Scientist: The target is a type II toxin-antitoxin system HicB family antitoxin from Peptoniphilaceae.

Target sequence: MAISQDVKAYPIYLKKIDGFYAVWNDSIPIATQGKTLEEALYMAKDAIELMAYDAFCNGEKIIDPDENVETEDDYDFKNFVVCDLYRYVRLDNENKVKKNCTIPESLAKAAENRGINFSKVLTYALEKEMEMV

Starting minibinder: MRERIREFIEDLRRVFAGDFDFQIPSPPESMEELEEMLEEFEEELQRVVDSPRKRRLYKWQFRKILVEYLLELSKQ

The predicted pose of the binder on its target:
């Protein structure tokens, strides 16, 4: 069994503060926290996967792990978290909503006869409209 | 560091054309305060932002700023 090319291990640093664990990696960058070590590791994984999703949505390259990354801050632990870099992209492709709207009947019929995908056209139009804001 | 919080909130106000009505807070002094601030922030996000994924991204960005502040404070 092969591990997907989109699954990578990222280094992170952790420090105990006031009964919490702070976790960070300045090169990605991420910073988050958890009440337990388990929670902090989960939060770090999720943060990296979210940042990968953000990069994907912006057409930017996802920052690769550098196992030799260092930090200038004091820390208690250095650890690695295994991240699925396309997790949120796949979830996004599965999470769609229905929106009710009305359009001129003759236009709707013409579009249907031409096999136009209403959802795809609407999505594109909304993306363009949001760019003008 | 206090400027980063203000700039982040002001950026969100611009993104949402002033509809984002979150009072710019003083920086947190503890993890407990950080969590309280994130809960209040999420309440306003739910009112203004329809996309669950965008809400999650904005909350992570704010959390990052707050944790970084507490990390700097711990060095003093």

Colleague: All structures and binding effects here are computed, not measured.

Scientist: Is E35D with R63I predicted to be beneficial, detrimental or neutral?

Colleague: Strongly detrimental, so the starting design remains the reference. Binder E35 lay against target F20, while binder R63 touched target T32 and M43 and hydrogen-bonded to Q33. Isoleucine cannot make that bond, but the variant has no reliable pose to show which swap matters.

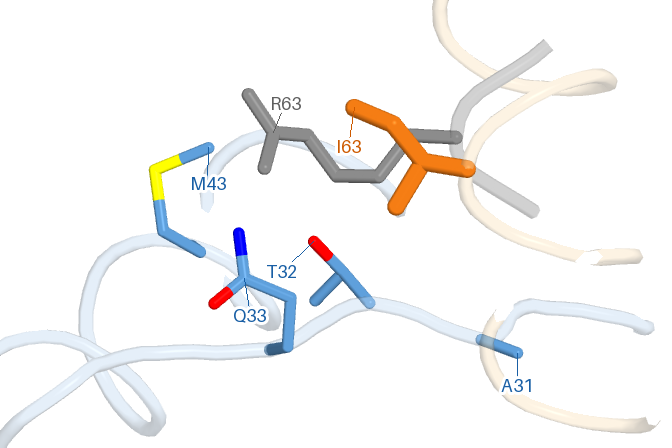
R63I near target T32, Q33 and M43, with the old side chain gray, the new one orange and target residues blue. In every panel, a dashed line is a polar contact in that particular model; only those that persist from model to model count as bonds in the text.

Scientist: W60F with L71W: keep or toss?

Colleague: Toss; predicted binding worsens sharply. F60 retains tryptophan's contacts with target A47 and L50, adding I30 and M51. W71 leaves target A22 and W24 for K15, I17 and D73. Contacts elsewhere disappear, so the larger ring may disturb the fit.

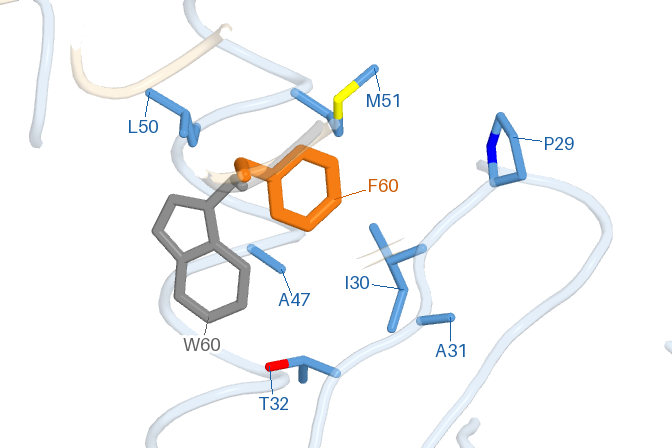
W60F among target I30, A47, L50 and M51.

Scientist: Does L57V with W60S impair binding?

Colleague: No, predicted binding improves, and this becomes the reference. V57 still meets target Y53 and D54, while S60 only grazes A47 and L50, where tryptophan rested. Less bulk may let the helix settle better, though neither swap is tested alone.

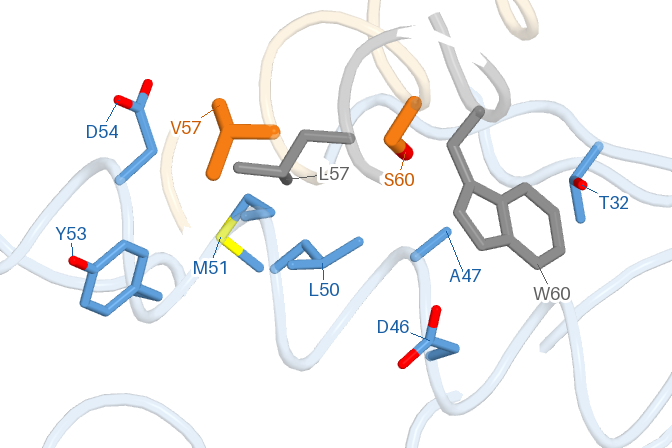
W60S and L57V facing target A47, L50, Y53 and D54.

Scientist: How would you label K54F with R56E?

Colleague: Highly detrimental in the prediction, with no dependable pose. Binder K54 and R56 formed salt bridges with target D54 and D46, respectively. The swaps remove both positive charges and put an acid near D46, which plausibly repels it.

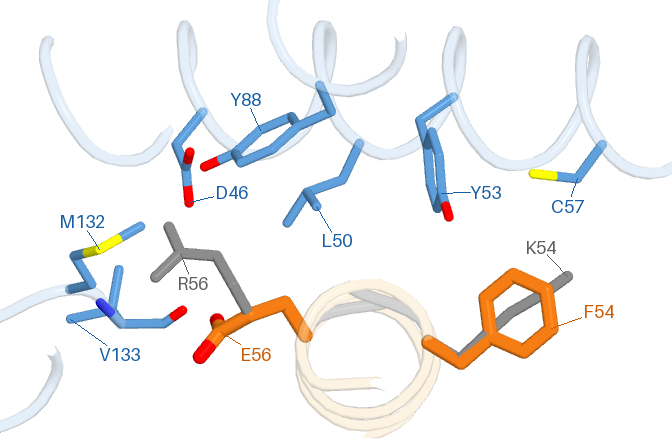
R56E and K54F laid onto the earlier pose, near target D46, L50, Y53 and Y88.

Scientist: Keep or toss R53K with R56K?

Colleague: Toss; modelled binding worsens. The lysines preserve charge and still touch target Y88, but K53 loses the salt bridge to target D92, and K56 loses the bridge to D46 and hydrogen bond to Y88. Lysine's shorter reach might explain the lost bonds, though their importance is uncertain.

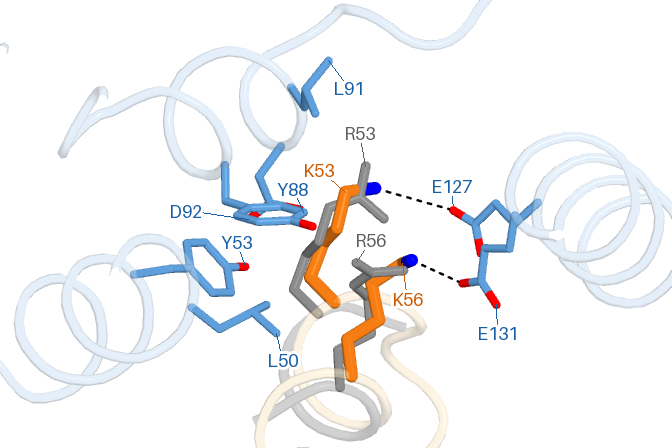
R53K and R56K beside target L50, Y53, Y88, L91 and D92.

Scientist: Does P52V with L71D hurt binding?

Colleague: Yes, severely by prediction, and the pose becomes uncertain. Binder P52 only brushed target E127, whereas L71 nestled against target I17, A22 and W24. A charged aspartate probably suits that greasy patch poorly, although replacing proline could also matter.

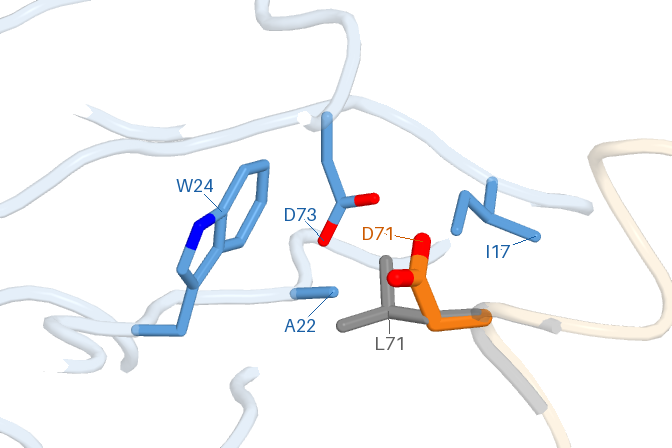
L71D laid onto the earlier pose, near target I17, A22, W24 and D73.

Scientist: Which label fits D50T with L71A?

Colleague: Detrimental, with a large predicted loss and no trustworthy pose. Threonine cannot maintain binder D50's salt bridge to target K120, and alanine offers less surface to target I17, A22 and W24. Their effects cannot be separated.

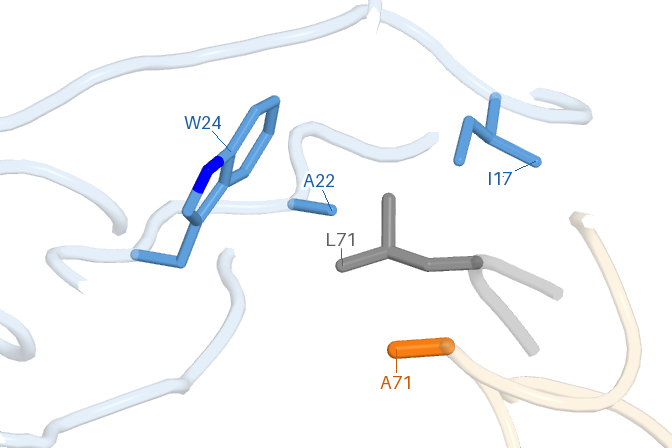
L71A laid onto the earlier pose, facing target I17, A22 and W24.

Scientist: Is E42K with R63F one to keep?

Colleague: Toss it; computed binding is far worse. Binder position 42 loses its faint contact with target K128. F63 lies against target A22, A31, T32 and Q33, without arginine's hydrogen bond. The binder shifts, breaking its R53 salt bridge to target D92 and R56 hydrogen bond to target Y88.

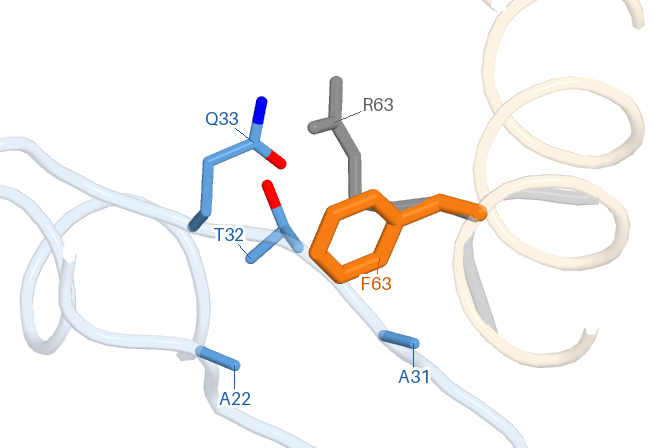
R63F near target A22, A31, T32 and Q33, with the old binder laid onto the new pose.

Scientist: Is binding impaired by V57H with R63H?

Colleague: Yes, predicted binding falls steeply, and no convincing pose emerges. Histidine is bulkier than binder V57 beside target Y53 and D54, and shorter than binder R63, which reached target Q33. Arginine's long, polar side chain may matter here, but every replacement has had a companion swap.

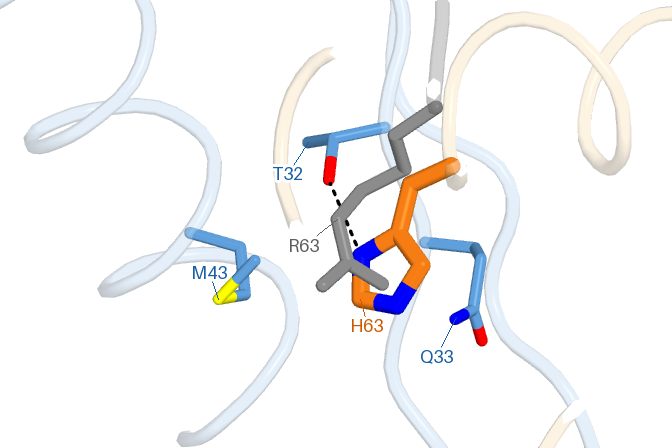
R63H beside target T32, Q33 and M43.

Scientist: Beneficial, detrimental or neutral for D19R with Q61K?

Colleague: Predicted beneficial, making it the new reference. Binder position 19 has no lasting target contact either way. Q61 only skimmed target D54, whereas K61 forms a salt bridge with it and leans against target M51. Lysine's charged tip and nonpolar stem suit that pair, so it is the likelier contributor.

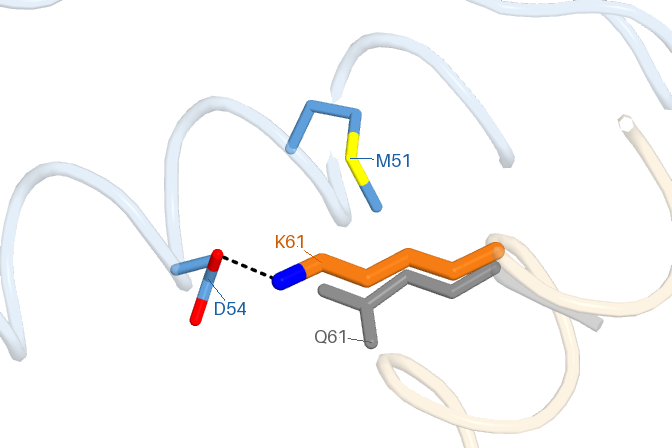
Q61K beside target M51 and D54.

Scientist: Do we keep or toss E35F with R53I?

Colleague: Keep; predicted binding improves, and this becomes the reference. F35 trades a hydrogen bond to target Q33 for packing against F20 and Q33. I53 gives up salt bridges to target D92 and E127 but stays against Y53, Y88 and L91. Both sites seem to welcome nonpolar surface, and those bridges appear dispensable.

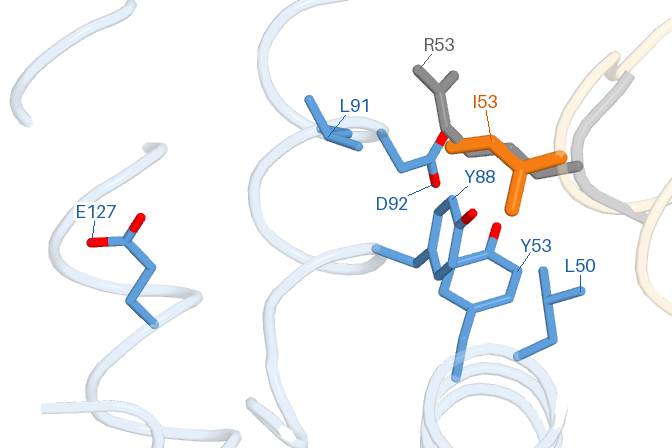
R53I among target Y53, Y88, L91, D92 and E127.

Scientist: Does M31L with R56N weaken binding?

Colleague: No, predicted binding is left intact, and the reference stays. L31 retains target F20 and Q33 and gains K35, but loses I17 and D18. N56 touches only target L50, giving up D46 and Y88. So arginine is not essential there, and its lost bonds alone may not explain the lysine variant's decline.

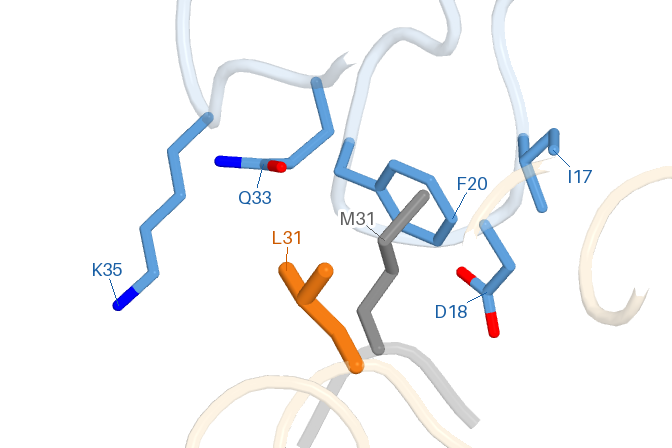
M31L near target I17, D18, F20, Q33 and K35.

Scientist: What label goes on K64P with S74K?

Colleague: Detrimental, by a wide predicted margin. P64 keeps target I30 and A31 but loses P29. K74 gains a salt bridge to target D18, while binder M31 loses its hold there. Proline lacks the backbone hydrogen a helix needs, so distortion is a likely cause.

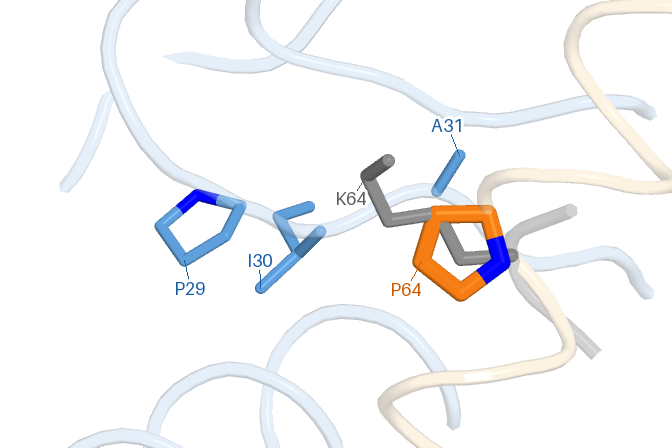
K64P against target P29, I30 and A31.

Scientist: E68N with L71S: keep or toss?

Colleague: Either; modelled binding is about the same, so the reference stands. Binder position 68 grazes target A31 before and after. S71 loses target K15 and W24 and only brushes I17 and A22. New contacts elsewhere, including binder D50's salt bridge to target K120, may compensate. Small size at 71 therefore cannot alone explain the alanine variant.

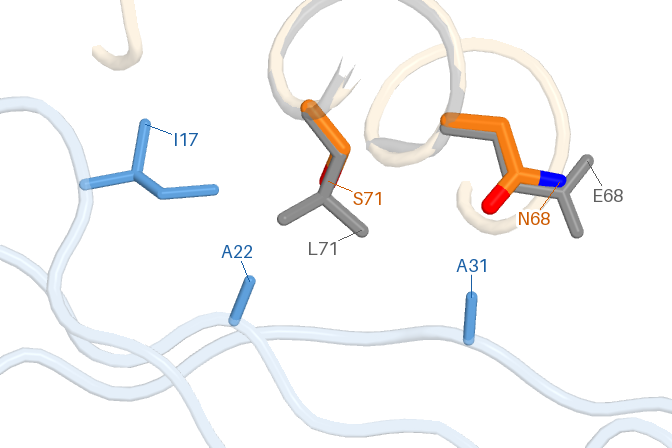
L71S and E68N near target I17, A22 and A31, with the old binder laid onto the new pose.

Scientist: Would S30K with M31Y impair binding?

Colleague: No, expected binding hardly changes, and we retain the reference. K30 loses serine's light touch on target D18. Y31 leaves target I17 and D18, stays against F20 and hydrogen-bonds to Q33. Binder F35 loses F20 and Q33, and binder R63 its bond to Q33, so tyrosine may partly take over their roles.

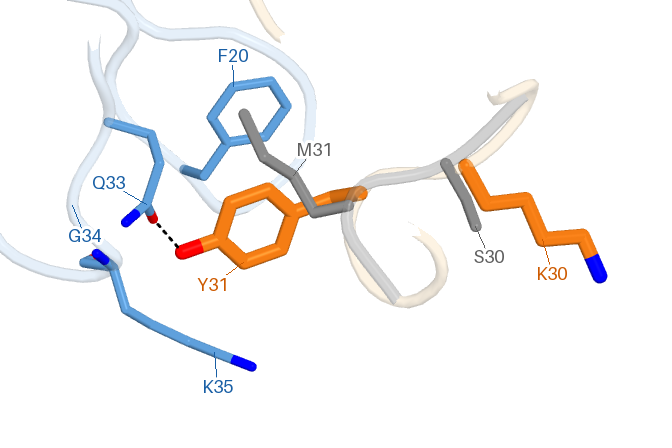
M31Y and S30K near target F20, Q33 and K35, with the old binder laid onto the new pose.

Scientist: And your label for R56N with L71F?

Colleague: Neutral in the prediction, leaving the reference unchanged. N56 again contacts only target L50. F71 keeps target K15, I17 and W24, exchanging A22 for D73. An aromatic ring apparently fits there, with no evident advantage for the pair.

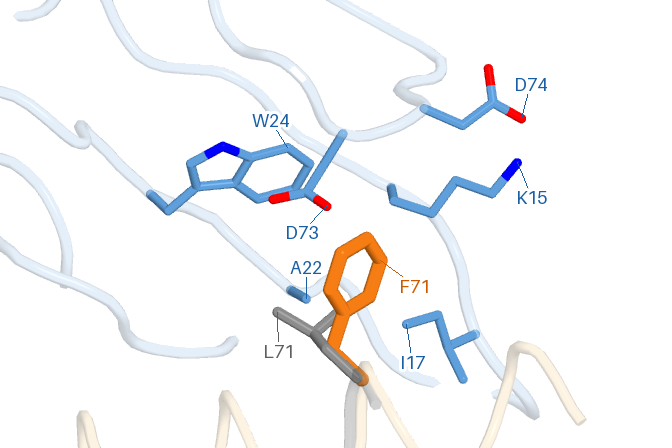
L71F near target K15, I17, A22, W24 and D73, with the old binder laid onto the new pose.

Scientist: Which design is best overall?

Colleague: The one carrying D19R, E35F, R53I, L57V, W60S and Q61K. Its predicted binding is far better than the start's, with a confidently modelled interface.

Final sequence: MRERIREFIEDLRRVFAGRFDFQIPSPPESMEELFEMLEEFEEELQRVVDSPIKRRVYKSKFRKILVEYLLELSKQ

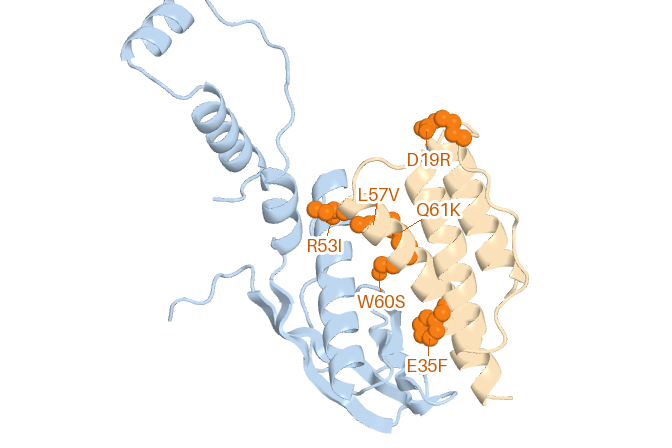
The final complex, with the target pale blue, the binder pale orange and side chains differing from the start as orange spheres.

Scientist: What does this target want from a binder?

Colleague: The predictions favor nonpolar contacts flanked by complementary charges. Binder M31 and F35 cover target F20 and Q33, I53 meets target Y53, Y88 and L91, and binder V67 and L71 lie along the target's strands. Compact residues suit binder positions 57 and 60. Binder K61 pairs with target D54, binder K75 with target D73, and binder R63 hydrogen-bonds to target Q33.

Binder positions 31, 56 and 71 allow some variety: leucine or tyrosine at 31, arginine or asparagine at 56, and serine or phenylalanine at 71. The predictions argue against acids at 56 or 71, proline at 64, and replacing R63. Since all swaps came in pairs, each single-position preference remains an inference.